Biochemist: The target is the tail tube GTA-gp10-like protein from Sphingomonadaceae.

Target sequence: MANKLKGEVAFNACGSNFTLVMDFNALCEIDTDLGISIDEIGAKLAGSAPTIRSVFRIGLAAKHGAMTDLEAGRLIGDIGPTKAAELLAEALQASFPEVAKPGADPRAAPGKPAPKKPRGTTGRP

Starting minibinder: SYEEREARMLKRLIRILEKMLKTLKEVLKSGKGDSEIARIFIKVAEELIKFFKKRLKKVIKKMQ

Folding the sequences together gives this model.
Amino acid sequence: MANKLKGEVAFNACGSNFTLVMDFNALCEIDTDLGISIDEIGAKLAGSAPTIRSVFRIGLAAKHGAMTDLEAGRLIGDIGPTKAAELLAEALQASFPEVAKPGADPRAAPGKPAPKKPRGTTGRP
Amino acid sequence: SYEEREARMLKRLIRILEKMLKTLKEVLKSGKGDSEIARIFIKVAEELIKFFKKRLKKVIKKMQ
């Protein structure tokens, strides 16, 4: 299960569950591994499928280990490149949260989801 | 010094993010590329720039 406090974003693709992490190390790997011209980074993110694929691959490596561009491409083929970009943005936001001035809560994670059914067991032994 | 190395790395990341933001905004204006994807990354780039600039200020204070 993904933990947003640790910058993890979960998604399902191709019948399996994955966890995306776009932390500081992932940003450094994007900078060093992809060799993208700094003057072209935005245009490539918005208009280059190989760029989105390679960035997505890097974001998966933290939890899933080494992954090929081909494997990442299959996942993006299933969910679509727009959804892949949304997941990347969510993972970046989760890793580098901005402190919101209005409504900043004292300490608790606001909107702490209670997605786990807290009503006891599912009937498993 | 270690603080000087961290500050240089943060400045590099901020510069990359600011260039990324500029080119993404150019995508929106030109209509070239996927505007929906551009808007997604513009929002996060703005947030990251704020975060890293805040951290850079802390690192610079330690160097004083």

Every structure here, and every gain, loss or tie in binding, is computed rather than measured.

Is a binder with valine in place of Ile16 and tyrosine in place of Phe41 worth pursuing?

Structural biologist: No, it is predicted to bind worse. In the parent sequence, Ile16 rests against target Ile38, and Phe41 sits among target Leu45, Ile52, Ala85 and Leu88. A hydroxyl may suit that greasy pocket poorly, but the variant has no reliable placement, and either substitution could be responsible.

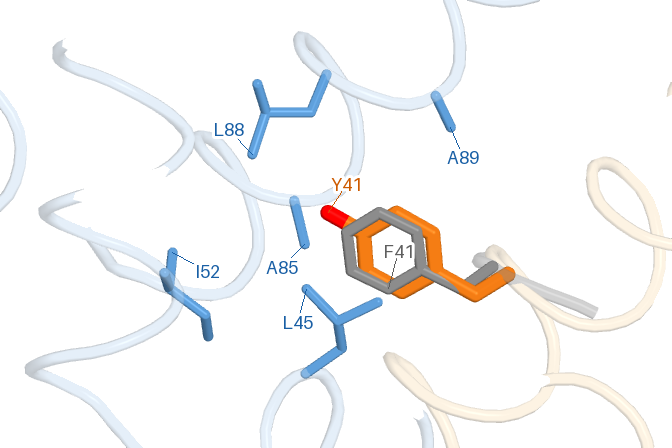
Tyrosine (orange) in place of binder Phe41 (gray), with target Leu45, Ile52, Ala85, Leu88 and Ala89 in blue. Dashes in these pictures mark polar contacts in a single prediction; only those that persist from model to model count as bonds in the text.

Biochemist: Are tyrosines in place of Met20 and Glu36 a gain or a loss?

Structural biologist: A large predicted loss. Met20 touches target Ile41 and Leu45, while Glu36 lies on target Thr82, near the like-charged Glu86. Any relief of that repulsion seems outweighed, perhaps by the bulk of the rings, though their positions are uncertain.

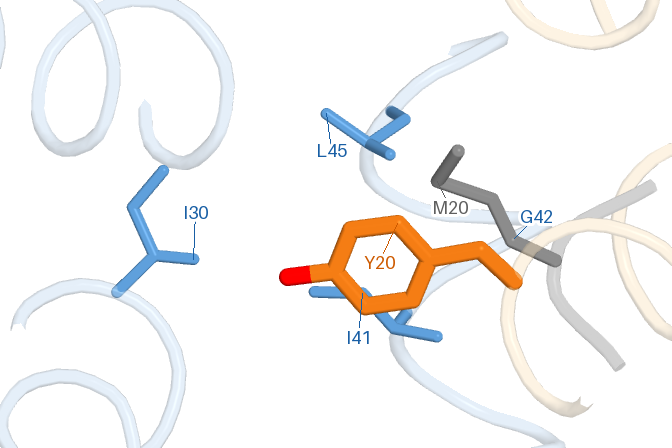
Tyrosine in place of binder Met20, with target Ile30, Ile41, Gly42 and Leu45.

Biochemist: Give me a call on leucine in place of Gly33: keep, cut or indifferent?

Structural biologist: Cut; predicted binding worsens. This loop glycine grazes target Ala46 and Gly47. The turn between the binder's helices may need glycine's flexibility, but the modelled complex is too uncertain to show that.

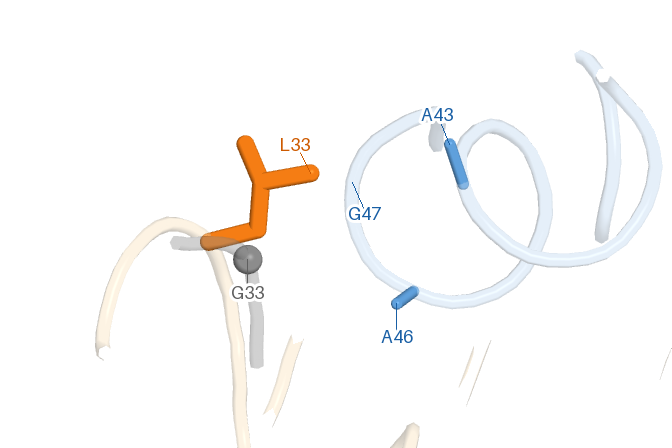
Leucine in place of binder Gly33, with target Ala43, Ala46 and Gly47.

Biochemist: What does phenylalanine in place of Met20 do?

Structural biologist: It weakens predicted binding. The ring, on the first helix, keeps target Ile41 but trades Leu45 for Gly42. Flexible methionine probably follows this surface better than a rigid aromatic does.

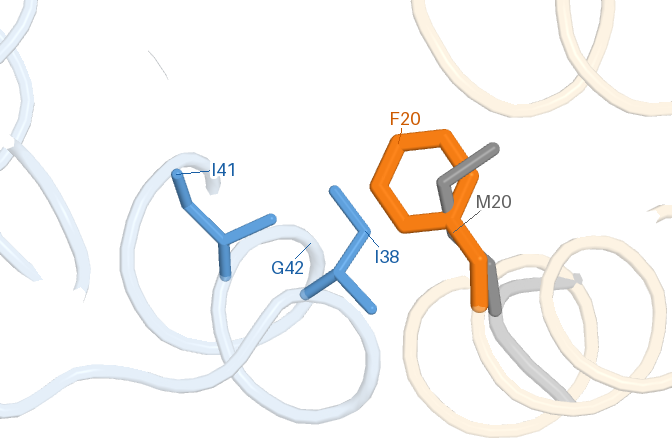
Phenylalanine in place of binder Met20, with target Ile38, Ile41 and Gly42 and the old binder overlaid on the new pose.

Biochemist: How's binding affected by tyrosine in place of Phe41 and arginine in place of Lys50?

Structural biologist: Very negatively, in the prediction, and no dependable arrangement emerges. Lys50 has no lasting target contact, whereas Phe41 fills the hydrophobic pocket. Both rounds with Tyr41 lose, which casts suspicion on the hydroxyl without isolating it.

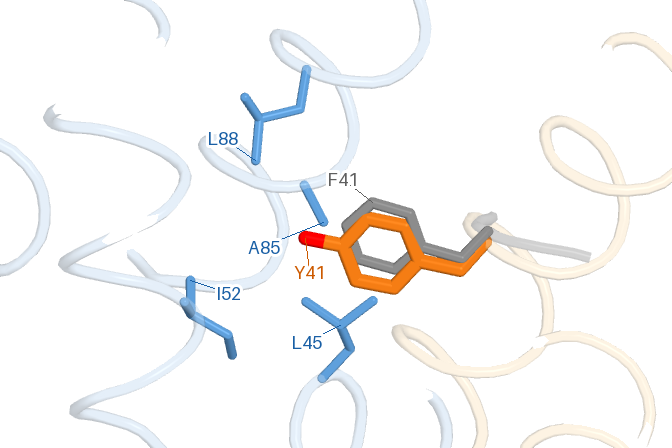
Tyrosine in place of binder Phe41, with target Leu45, Ile52, Ala85 and Leu88.

Biochemist: Classify alanine in place of Lys50: enhancing, neutral or detrimental?

Structural biologist: Neutral for predicted affinity. Neither side chain steadily engages the target from this spot on the second helix, so there seems little to lose. The parent sequence is still the starting one.

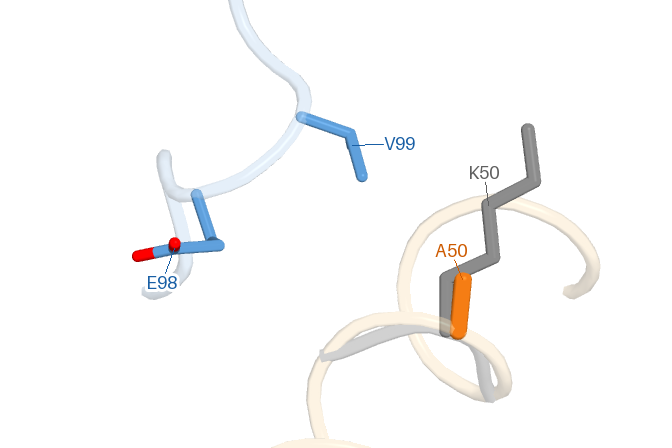
Alanine in place of binder Lys50, with target Glu98 and Val99.

Biochemist: Is tyrosine in place of Ile40, with glutamine in place of Phe52, worth pursuing?

Structural biologist: No, it is expected to bind far worse. Ile40 lies against target Ala85 and Glu86, and Phe52 against target Leu27 and Phe96. Crowding at the first site or lost hydrophobic contact at the second could explain it, but the variant cannot be placed with confidence.

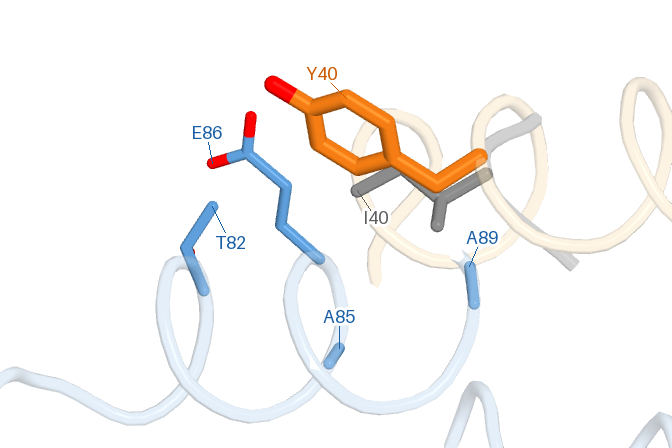
Tyrosine in place of binder Ile40, with target Thr82, Ala85, Glu86 and Ala89.

Biochemist: Histidine in place of Lys19 and threonine in place of Ile37: gain or loss, in your view?

Structural biologist: A loss, as modelled. His19 still touches target Ile38 but gives up lysine's salt bridge to target Asp39. Ile37 reaches target Ala46, Pro81, Thr82 and Ala85; the smaller, more polar threonine keeps only Ala46. Both changes plausibly cost something.

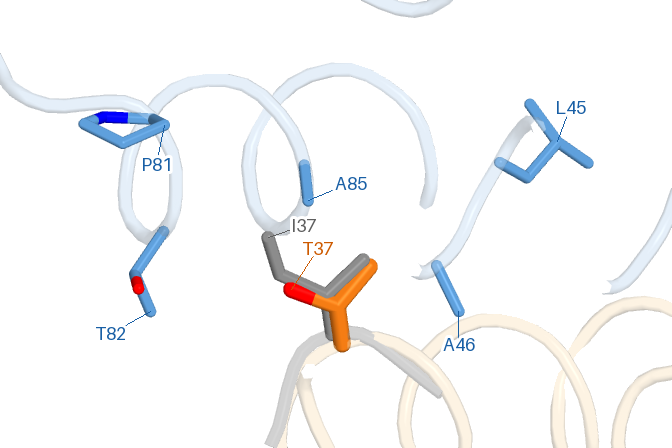
Threonine in place of binder Ile37, with target Leu45, Ala46, Pro81, Thr82 and Ala85.

Biochemist: What's your call on phenylalanine in place of Met20 plus tyrosine in place of Phe51?

Structural biologist: Cut; computed binding worsens. Phe20 meets target Ile41, Gly42 and Leu45. Tyr51 leaves target Phe96 for Glu98 and Val99, hydrogen bonding to the Glu98 backbone. Meanwhile, binder Met9 and Leu13 both lose target Phe24, and the new contacts apparently don't compensate.

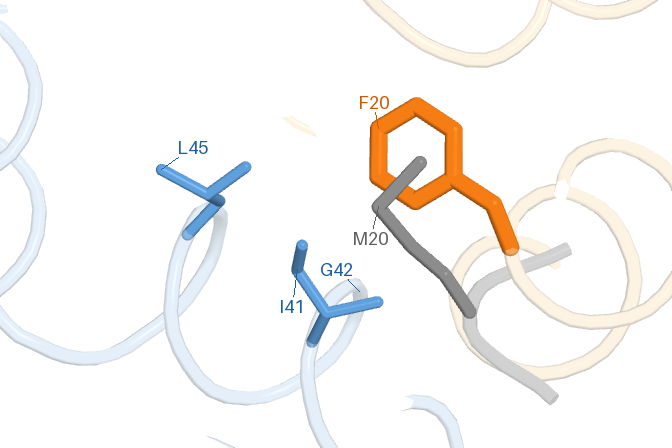
Phenylalanine in place of binder Met20, with target Ile41, Gly42 and Leu45.

Biochemist: What does glycine in place of Leu48 do to binding?

Structural biologist: It greatly strengthens predicted binding, and this becomes the parent sequence. Leu48 presses on target Leu92 and Phe96, while glycine only brushes Phe96. The binder shifts: its Tyr2 and Glu6 reach target Pro102, and its Leu13 reaches target Val99. Its Met9 and Leu13 release target Phe24, and its Met20 releases target Ile41. Glycine usually destabilizes a helix, but removing bulk here may allow a better overall fit.

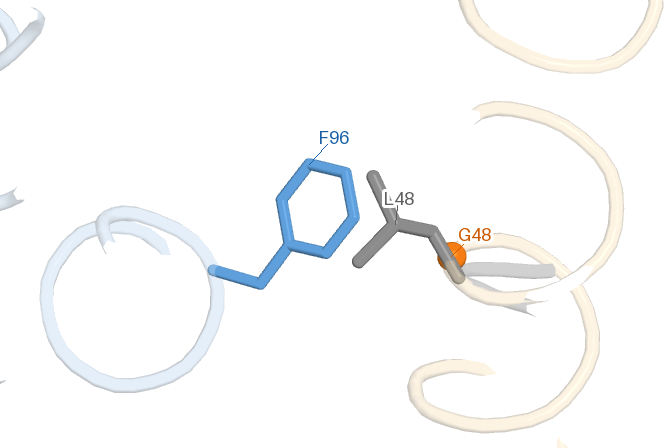
Glycine in place of binder Leu48, with target Phe96 and the old binder overlaid on the new pose.

Biochemist: How's binding affected by tyrosine in place of Ile37 and glutamate in place of Phe51?

Structural biologist: It is predicted to fall steeply. In the new parent sequence, Ile37 nestles among target Leu45, Ala46 and Ala85, and Phe51 covers target Phe96 and Pro97. An oversized ring or a charge on a nonpolar patch could each hurt, though there is no trustworthy structure to check.

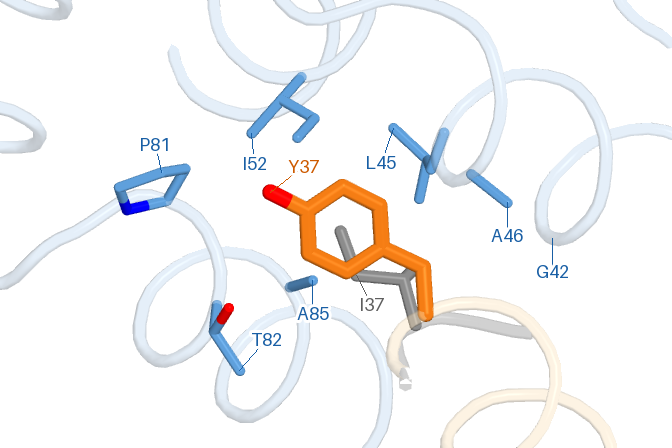
Tyrosine in place of binder Ile37, overlaid on the earlier pose, with target residues including Leu45, Ala46 and Ala85.

Biochemist: How would you classify glutamine in place of Tyr2 with glutamate in place of Gly33?

Structural biologist: Strongly detrimental to computed affinity. Gln2 loses the ring's contact with target Pro102 and just skims Gly103. Glu33 finds no steady partner, and binder Met20 loses target Ile38. Lost aromatic packing and a strained loop are both possible causes.

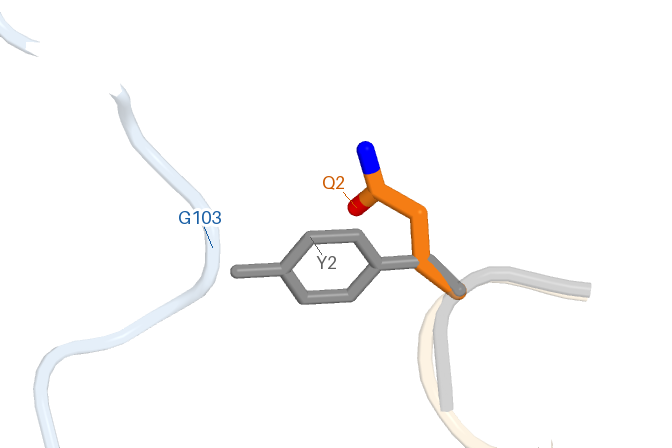
Glutamine in place of binder Tyr2, with target Gly103 and the old binder overlaid on the new pose.

Biochemist: Is methionine in place of Ile37 worth pursuing?

Structural biologist: No, modelled binding is far worse. Methionine keeps target Ala85 but exchanges Leu45 and Ala46 for Pro81. The binder moves, regaining some starting contacts while its Ile16 and Met20 lose target Asp39. This site seems to need isoleucine's branched shape as well as its hydrophobicity.

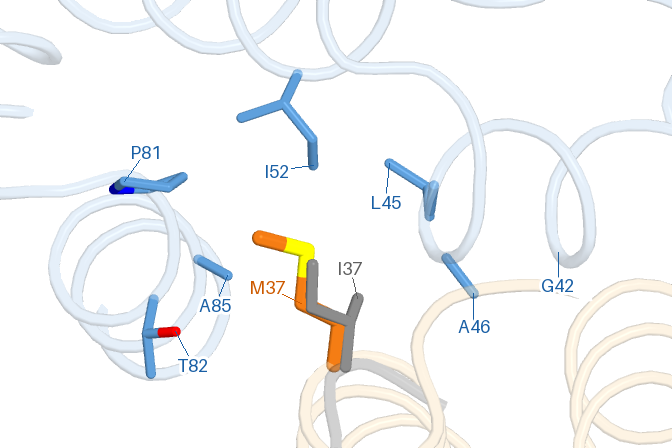
Methionine in place of binder Ile37, with target residues including Leu45, Ala46, Pro81 and Ala85.

Biochemist: Is phenylalanine in place of Ile16, with leucine in place of Glu36, a gain or a loss?

Structural biologist: A heavy predicted loss. Phe16 keeps target Ile38 but swaps Asp39 for Ile41. Leu36 keeps target Thr82 and removes the repulsion with Glu86. However, the binder shifts, its Glu6 losing target Pro102 and its Met20 losing target Ile38 and Asp39. That rearrangement may outweigh the contacts it creates.

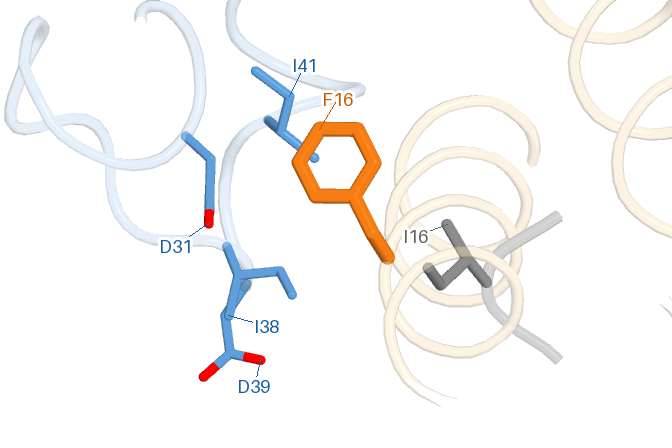
Phenylalanine in place of binder Ile16, with target Asp31, Ile38, Asp39 and Ile41.

Biochemist: Keep, cut or indifferent on glycine in place of Met9 and tyrosine in place of Phe51?

Structural biologist: Keep; predicted binding improves, and both enter the parent sequence. Position 9 goes from grazing target Val99 to grazing Ala100, and Tyr51 lacks phenylalanine's steady hold on target Phe96 and Pro97. Binder Leu13 gains target Phe96, while binder Val44 loses target Leu92. These contacts don't readily explain the improvement.

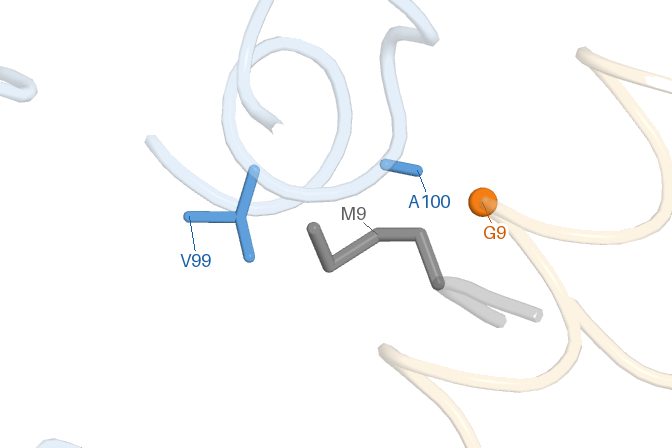
Glycine in place of binder Met9, with target Val99 and Ala100.

Biochemist: What do valine in place of Ile16 and asparagine in place of Glu47 do?

Structural biologist: Nothing notable; predicted binding holds steady, and neither is carried forward. Val16 retains target Ile38 and Asp39, and Asn47 preserves the hydrogen bond to target Gln93. The shorter side chains appear to do the same jobs.

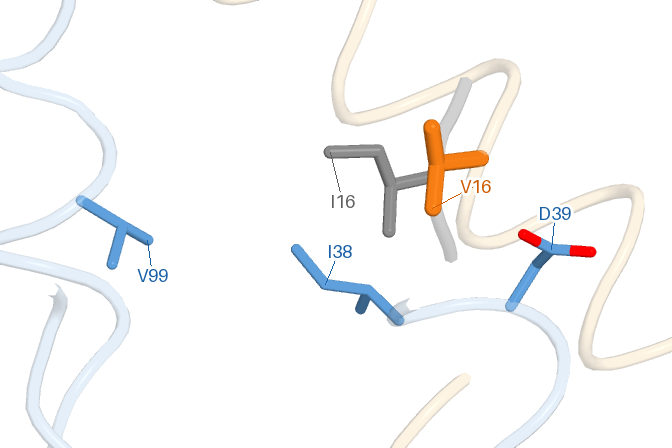
Valine in place of binder Ile16, with target Ile38, Asp39 and Val99.

Biochemist: How's binding affected by histidine in place of Leu10 and leucine in place of Thr23?

Structural biologist: Positively, by the prediction, so both are kept. Position 10 hardly reaches target Ala100 either way. Thr23 only brushes target Ala43, whereas Leu23 lies against target Glu40. Binder Met20 also trades target Ile38 for Leu92. Leucine's longer reach and helix preference may help, but the round doesn't separate the two substitutions.

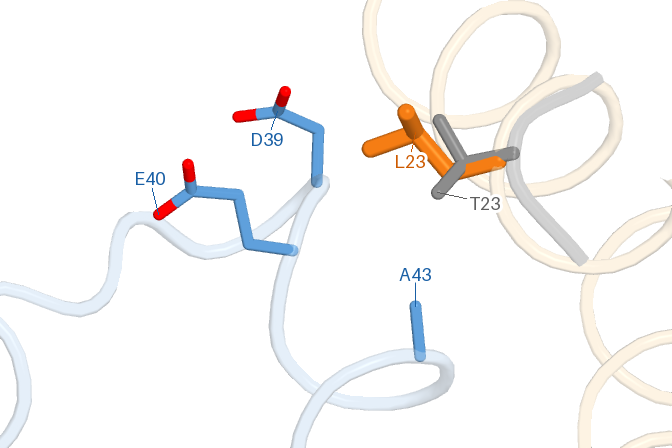
Leucine in place of binder Thr23, with target Asp39, Glu40 and Ala43.

Biochemist: Which design comes out best overall?

Structural biologist: That one, carrying Gly9, His10, Leu23, Gly48 and Tyr51. Its interface is confidently modelled, and it is predicted to bind far better than the start.

Final sequence: SYEEREARGHKRLIRILEKMLKLLKEVLKSGKGDSEIARIFIKVAEEGIKYFKKRLKKVIKKMQ

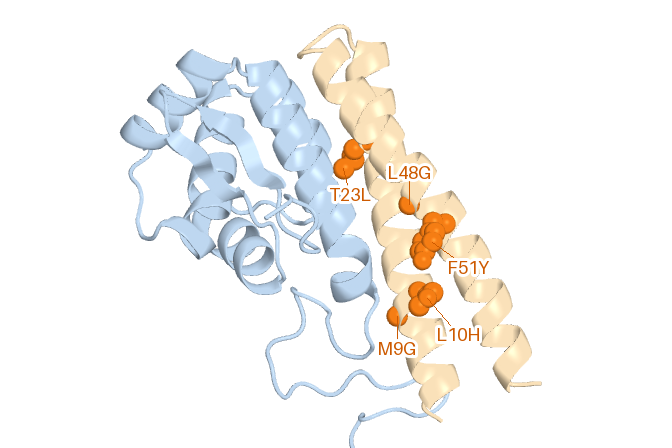
The whole final complex, with the target pale blue, the binder pale orange and side chains that differ from the start as orange spheres.

Biochemist: What does this target want from a binder?

Structural biologist: The predictions favor a closely fitted hydrophobic center: binder Phe41 against target Leu45, Ala85, Leu88 and Leu92, with branched Ile37 beside it on the binder. They favor glycine over leucine at binder position 48, with the binder's nonpolar Leu13, Leu17, Val44 and Phe52 gathered around target Phe96.

Along target Ile38 to Glu40, the preferred binder offers a branched aliphatic residue at 16, Lys19 for the salt bridge, flexible Met20 and Leu23. Its position 47 hydrogen bonds to target Gln93 through either an acid or an amide, and its Asp34 backbone bonds to that of target Ala46, next to a loop glycine worth keeping.

The predictions argue against aromatics at binder position 20, leucine at 33 and methionine at 37. Tyrosine at 37, 40 or 41, phenylalanine at 16, glutamate at 51 and glutamine at 2 or 52 also look unfavorable, though that evidence comes only from paired substitutions.